The target is a YD repeat-containing protein from Geodermatophilus, possibly a single domain of it.

Target sequence: MWPASPPGPVRAGAHHDHRHGHPRAGDARAAALRTLDRRVGTRAVSDPGGLGGEVRYEWMAGGCWLVQHVDLRHGDEHDRGAECTGWDESSGELRSHSFGSRGELLEYTYRIEGDLLTTWFGGTDSPARFEGRSSADGTVNEGAWQWPGGGCASTMTRC

The binder is a 65-residue minibinder, starting from: PEVLYEQKIRLGSFPVTVYVLADGSTLVDVDYKADNPATDFDEAFLKSLFGVPGVPVYVRRRRIN

A model of the two together, with the target as the first chain:
């Protein structure tokens, strides 16, 4: 059920200040990492096709990597894994490495601009991407994966 | 069909290349060597991992030496 939509923001008050780690230079890096703060916490995931489960976001010690713990189910499939997202200086984007429980290792790129979340399979030149928006109170993120020839909707709700 | 994008990924010890094709399909090549053939990999899992409604996913095993 990858690539499932990333979750939206978490309830306020339970976030990790990424400034605990000393980021290497640049206001752009610090600003990009700060956009991830709103994701911290646990979220329920669903889609119209019966996907369900939870994701949990936490900062790794040092504040350089946001870790997403994935536990999703759809039918007989049980997808578990972890994804680490951090600043990639060469691209100037937030890049992630996703480690699935069956040994898969994938990369994504994230961009968060206000309410808008964009996630690419691979780099920003990829035609396969998610686009989603957070609700006004930040409790719901809705969007869809877009893939040449198809797509699927996804909804994430803060617990 | 024309390849629009590829990403090299891994499945355990097997190198895997995912191709996003212009006709809307996805091709997943699993590379193996003679001394470790990919006879027990989960093709259904790979199809579900990249599955999008209405989009064919093809899994192919490629021998590399």
């Amino acid at each position: 059920m990858w690539p499932a939509s990333p979750p939206g923001p978490v309830r306020a008050g339970a976030h990790h200040d990424h400034r605990h780690g000393h980021p290497r230079a640049g206001d752009a890096r610090a600003a990009a990492l700060r956009t991830l703060d709103r994701r911290v916490g646990t979220r329920a995931v669903s889609d119209p096709g019966g996907l369900g489960g939870e994701v949990r976001y936490e900062w790794m010690a040092g504040g350089c990597w946001l870790v997403q713990h994935v536990d999703l189910r759809h039918g007989d499939e049980h997808d578990r894994g972890a994804e680490c997202t951090g600043w990639d200086e060469s691209s100037g984007e937030l890049r992630s490495h996703s480690f699935g429980s069956r040994g898969e290792l994938l990369e994504y790129t994230y961009r968060i601009e206000g309410d808008l979340l964009t996630t690419w399979f691979g780099g920003t030149d990829s035609p396969a991407r998610f686009e989603g928006r957070s609700s006004a109170d930040g409790t719901v993120n809705e969007g869809a994966w877009q893939w040449p020839g198809g797509g699927c909707a996804s909804t994430m709700t803060r617990c | 069909p024309e390849v629009l994008y590829e990403q090299k990924i891994r499945l355990g010890s097997f190198p895997v290349t995912v191709y996003v094709l212009a006709d809307g399909s996805t091709l997943v090549d699993v590379d193996y060597k003679a001394d470790n053939p990919a006879t027990d990999f989960d093709e259904a899992f790979l199809k579900s991992l990249f599955g999008v409604p209405g989009v064919p996913v093809y899994v192919r095993r490629r021998r590399i030496n």

The target's site consists mostly of strands and loops. It includes a strand edge at G103 to E107, a largely nonpolar surface around F121, P127, W147 and P148, and the charged residues E77, D79 and R102.

Every structure and binding effect described here is a computational prediction, not a measurement. Each step makes one mutation in the parent sequence, meaning the best design so far.

## Step 1: R10I

Binder R10, in strand 1, lies against target L105 and shares a backbone hydrogen bond with it. With R10I, predicted binding is greatly weakened relative to the parent sequence. The variant cannot be placed reliably on the target, so contacts do not explain the loss.

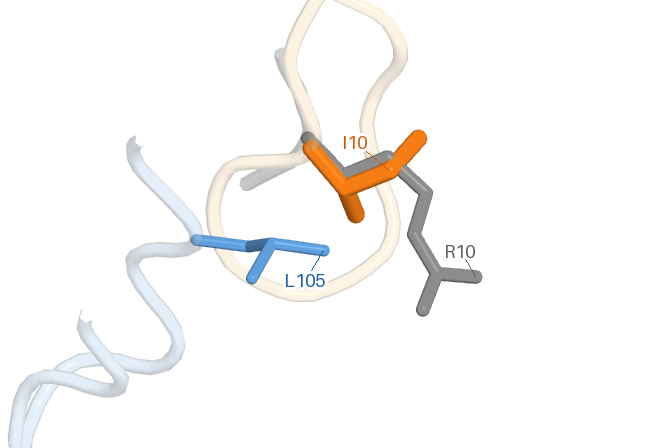
R10I beside target L105, with the old side chain in gray, the new one in orange and the target in blue. Each close-up shows one of several predicted models, with close polar atoms joined by dashes; the description keeps to bonds found in a majority of the models.

## Step 2: S48R

Binder S48, in the helix, only grazes target M1, W2 and E77. With the parent sequence as the baseline, S48R sharply raises predicted affinity and is carried forward. The arginine rests on target E77 and forms salt bridges with E77 and D79, which probably outweigh repulsion from nearby R102.

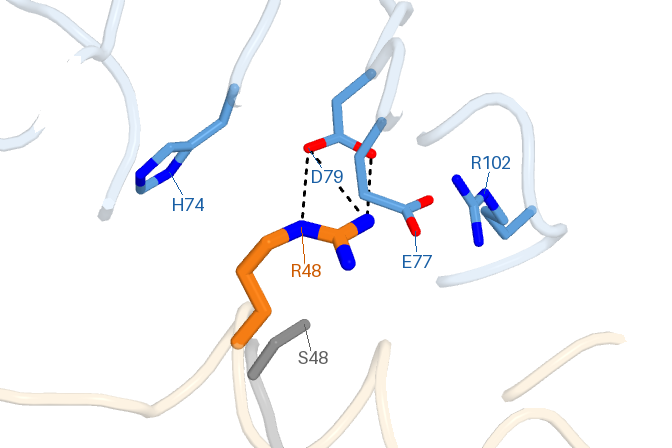
S48R with target H74, E77, D79 and R102.

## Step 3: F45Y

Binder F45, also in the helix, packs against target R102 and E104. Where F45Y is made, modelled affinity slips. Tyrosine keeps both contacts and hydrogen bonds to E104, but binder D42 loses its salt bridge to target R102, and binder L49 leaves target E104. These losses may outweigh the new bond.

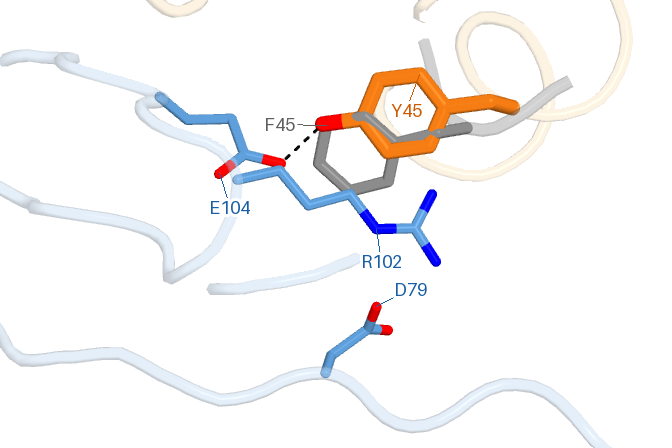
F45Y with target D79, R102 and E104.

## Step 4: G24K

Binder G24, in strand 3, hardly reaches target W147 and G149. The prediction for G24K is improved binding, and the mutation joins the parent sequence. Lysine lies against target P148 and G149, while neighboring contacts shift both ways. Added coverage of this target loop is the likely benefit.

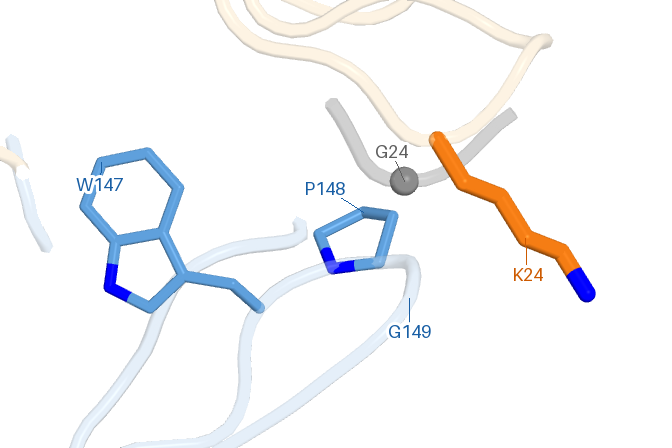
G24K with target W147, P148 and G149.

## Step 5: F45Y

F45Y is made again, now alongside binder K24, replacing the ring that rests on target R102 and E104. Against this baseline, it lowers predicted affinity steeply. The hydrogen bond to target E104 reappears, and binder D40 gains a backbone hydrogen bond to target R102. Binder D42 and L49 lose the same contacts as before, suggesting that the hydroxyl unsettles its surroundings.

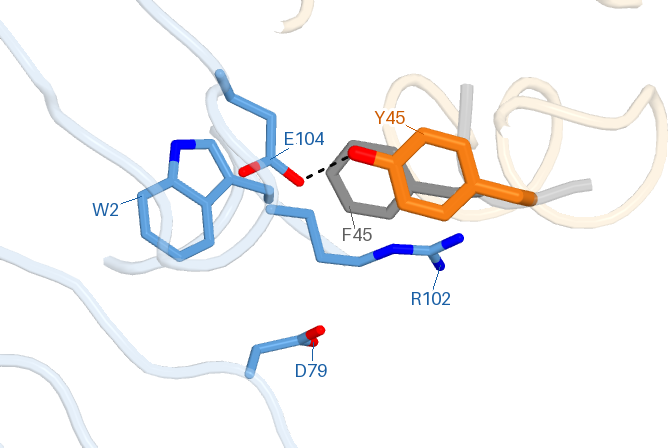
F45Y with target W2, D79, R102 and E104.

## Step 6: F45M

F45M puts a flexible, nonpolar chain where the binder's ring meets target R102 and E104. Computed affinity drops. Methionine touches both residues, but binder R48 loses its salt bridge to target D79, and binder L49 parts from target E104. A rigid ring may support these neighbors better.

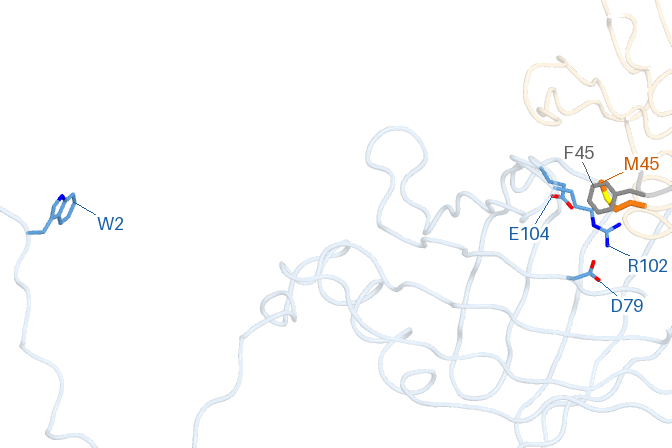
F45M with target W2, D79, R102 and E104.

## Step 7: F45K

F45K brings a positive charge to the same contact with target R102 and E104. Binding is predicted to be far weaker than for the parent sequence. Lysine forms a salt bridge with target E77 but gives up E104, and binder D42 loses its pairing with target R102. Lost packing and like charge beside R102 probably both contribute.

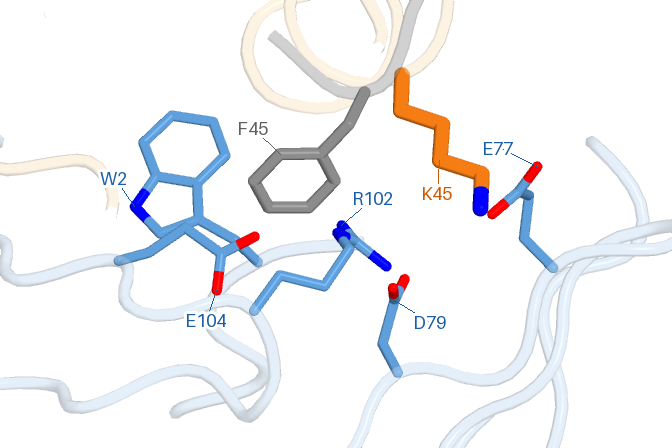
F45K with target E77, D79, R102 and E104.

## Step 8: R48M

Binder R48 pairs with target E77 and D79. Compared with the parent sequence, R48M greatly lowers expected affinity. No dependable bound structure emerges, but methionine is long and uncharged, which suggests that reach alone cannot replace the salt bridges.

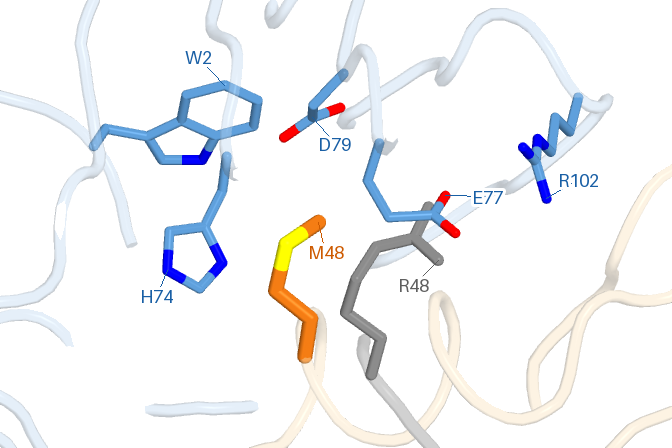
R48M with target H74, E77, D79 and R102.

## Step 9: F45R

F45R substitutes arginine for the binder ring lying on target R102 and E104. With this mutation, predicted affinity falls. Arginine forms a salt bridge with target D79 and still touches R102, but no longer E104. As with lysine, the new ion pair seems not to repay the lost ring and the repulsion from R102.

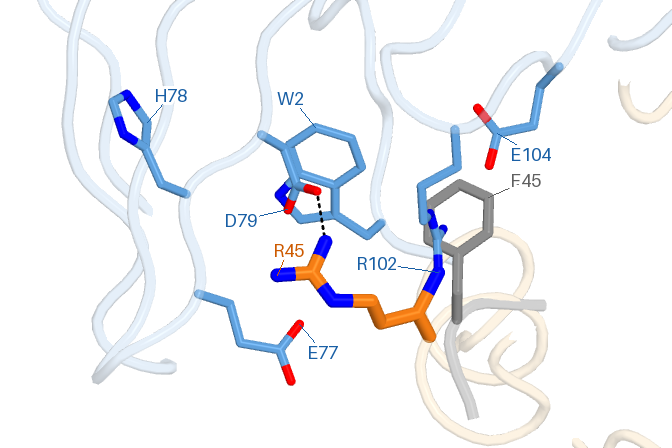
F45R with target E77, D79, R102 and E104.

## Step 10: R48N

R48N places a short, neutral side chain where the binder's arginine bridges target E77 and D79. Modelled binding is much weakened relative to the parent sequence. Asparagine only brushes target M1, W2, H74 and E77, much like the original serine, again pointing to a need for positive charge with reach.

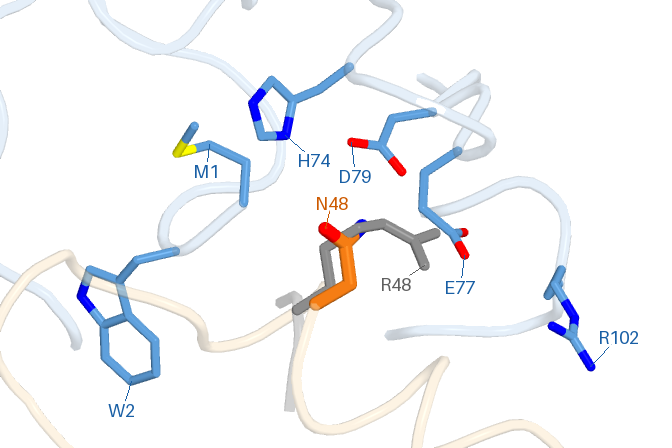
R48N with target M1, W2, H74, E77 and D79.

## Step 11: R63K

Binder R63, in strand 4, has no lasting contact with the target. R63K keeps predicted affinity near baseline and is not adopted. Lysine also stays clear of the target, probably explaining the lack of effect.

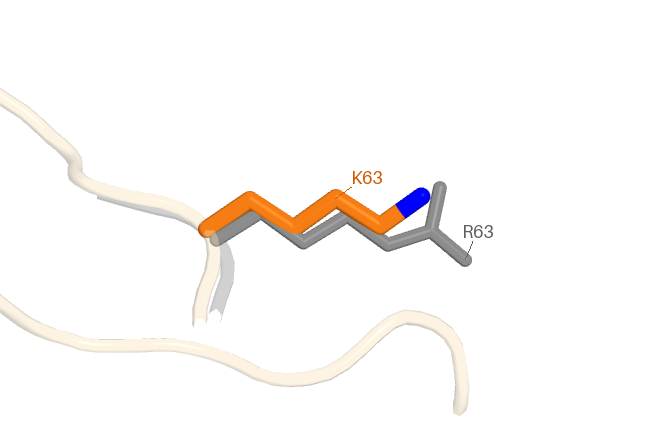
R63K, with no target residue near enough to draw.

## Step 12: V20I

Binder V20, in strand 2, sits against target W147 and P148. Where V20I is made, computed affinity climbs, and the mutation is kept. Isoleucine holds both contacts and also reaches target P127, so its extra carbon likely fills this nonpolar surface better.

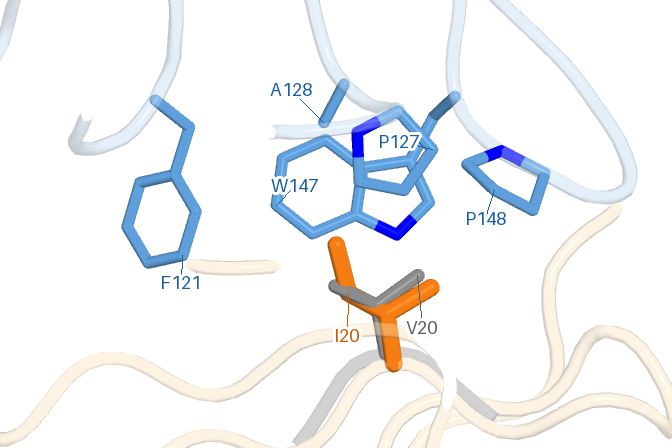
V20I with target F121, P127, W147 and P148.

## Step 13: G12L

Binder G12, in a loop, shares a backbone hydrogen bond with target G103. Predicted binding with G12L is essentially unchanged, and the parent sequence keeps glycine. Leucine retains the bond and leans on G103, while binder strand 1 trades some contacts for others. The backbone seems to matter more here than the side chain.

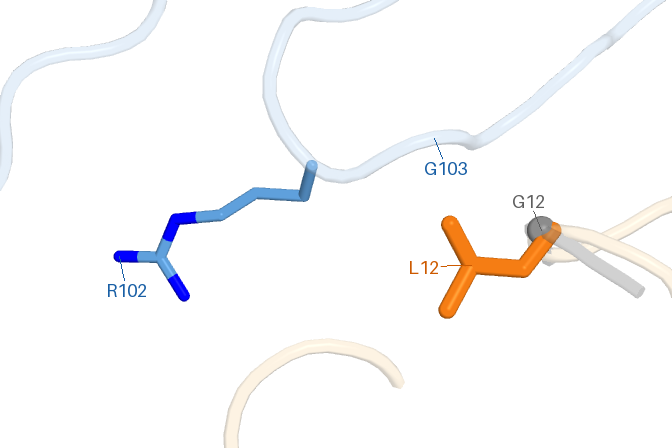
G12L with target R102 and G103.

## Step 14: Y5N

Binder Y5, in strand 1, nestles among target F121, G122, D125, S126 and P127 and hydrogen bonds to the G123 backbone. Against the parent sequence, Y5N lowers predicted affinity sharply. Its bound position is uncertain, but asparagine is probably too short to supply either the packing or the bond.

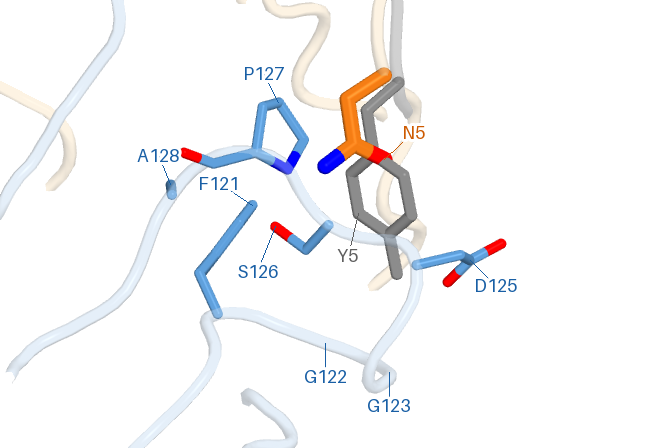
Y5N laid onto the parent's pose, with target F121 to G123 and D125 to A128.

## Step 15: K24L

Binder K24 rests on target P148 and G149. Where K24L is made, modelled affinity is roughly preserved, and lysine stays in the parent sequence. Leucine covers the same residues, suggesting that this position contributes through packing and needs no charge.

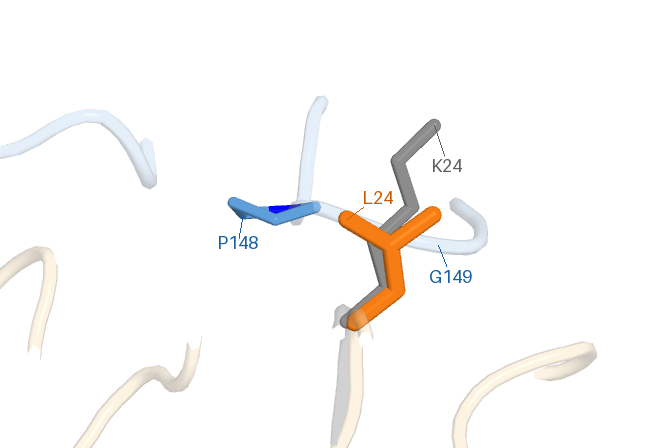
K24L with target P148 and G149.

## Step 16: Y5L

Y5L replaces the binder tyrosine that lies between target F121 and P127 and bonds to G123. The prediction is greatly weakened binding relative to the parent sequence. The complex cannot be modelled with confidence. Taken with Y5N, this suggests that neither polarity nor hydrophobicity alone substitutes for a ring carrying a hydroxyl.

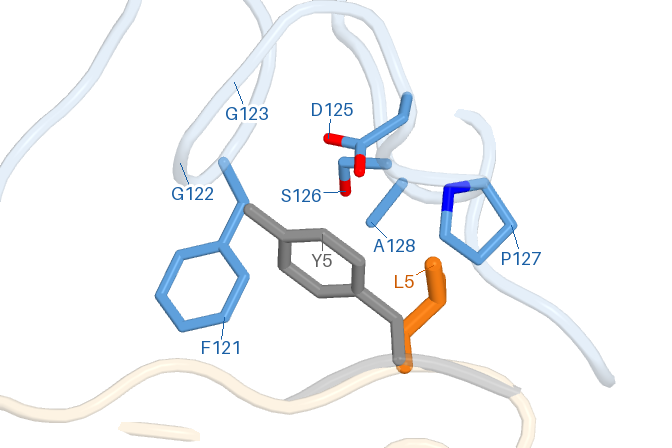
Y5L laid onto the parent's pose, with target F121 to G123 and D125 to A128.

## Step 17: V55L

Binder V55, in a loop, touches target W147 and G149. With the parent sequence as the baseline, V55L lowers expected affinity. Leucine keeps G149 but loses W147, amid mixed changes elsewhere. Valine's compact branching may fit better beside the tryptophan.

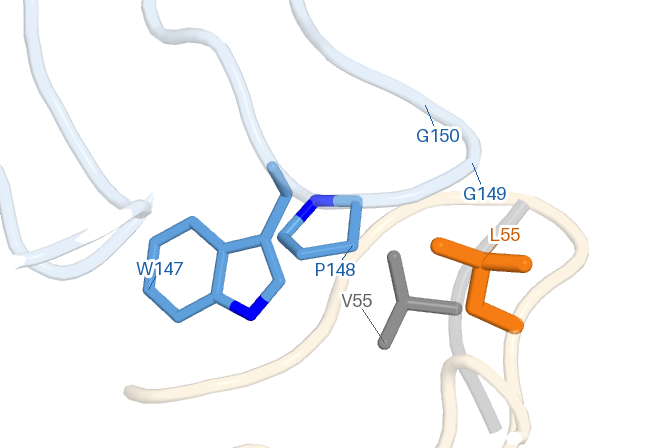
V55L with target W147 to G150.

## Step 18: K24R

K24R changes the binder lysine lying on target P148 and G149 to another positive residue. Predicted affinity holds about level, and lysine is retained. Arginine packs only against G149, so that contact, shared with lysine and leucine, may be enough.

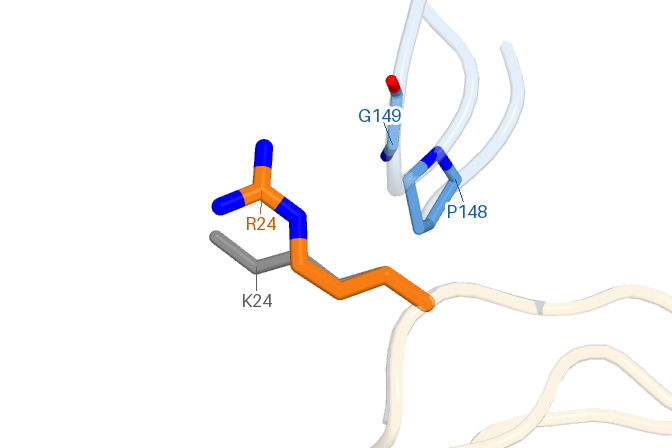
K24R with target P148 and G149.

## Step 19: F41D

Binder F41, in the helix, makes no consistent target contact. With F41D, predicted binding improves relative to the parent sequence, and the mutation is kept. Aspartate only skims target R102. Charge attraction may help, but the contacts do not clearly explain the gain.

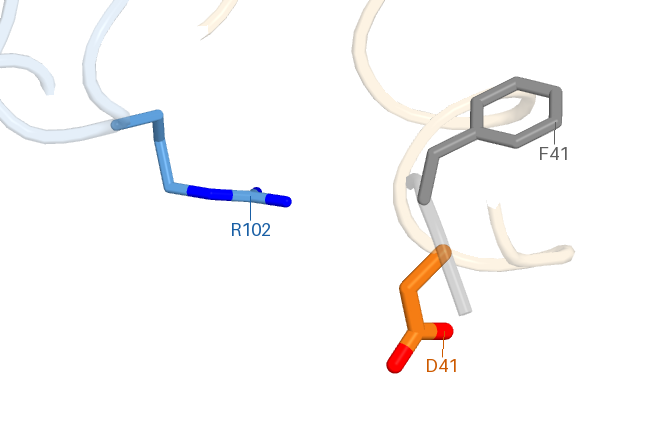
F41D near target R102, with the old binder laid onto the new pose.

## The final design

The best design carries V20I/G24K/F41D/S48R and is predicted, with a confidently modelled interface, to bind far better than the start.

Final sequence: PEVLYEQKIRLGSFPVTVYILADKSTLVDVDYKADNPATDDDEAFLKRLFGVPGVPVYVRRRRIN

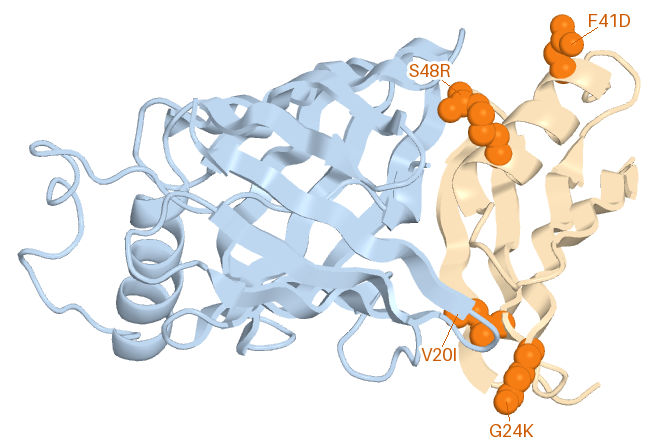
The final complex, with the target in pale blue, the binder in pale orange and side chains that differ from the start as orange spheres.

## What the target wants

The predictions favor a binder whose backbone pairs with the target's, through R10 and G12 at target L105 and G103, and P53 at target G151. The key binder side chains are tyrosine at 5 for the target loop around G123, phenylalanine at 45 against target R102 and E104, and arginine at 48 to reach target E77 and D79.

Around target W147 to G149, they favor isoleucine over valine at binder position 20, valine over leucine at 55, and a side chain at 24 long enough to touch the loop, whether lysine, leucine or arginine. Aspartate is preferred to phenylalanine at binder position 41, while 12 and 63 tolerate the mutations tried.

The predictions argue against smaller, nonaromatic residues at binder position 5, neutral residues at 48 and isoleucine at 10. They also disfavor hydroxyl-bearing, flexible or positive replacements at 45, even when these add a hydrogen bond or salt bridge.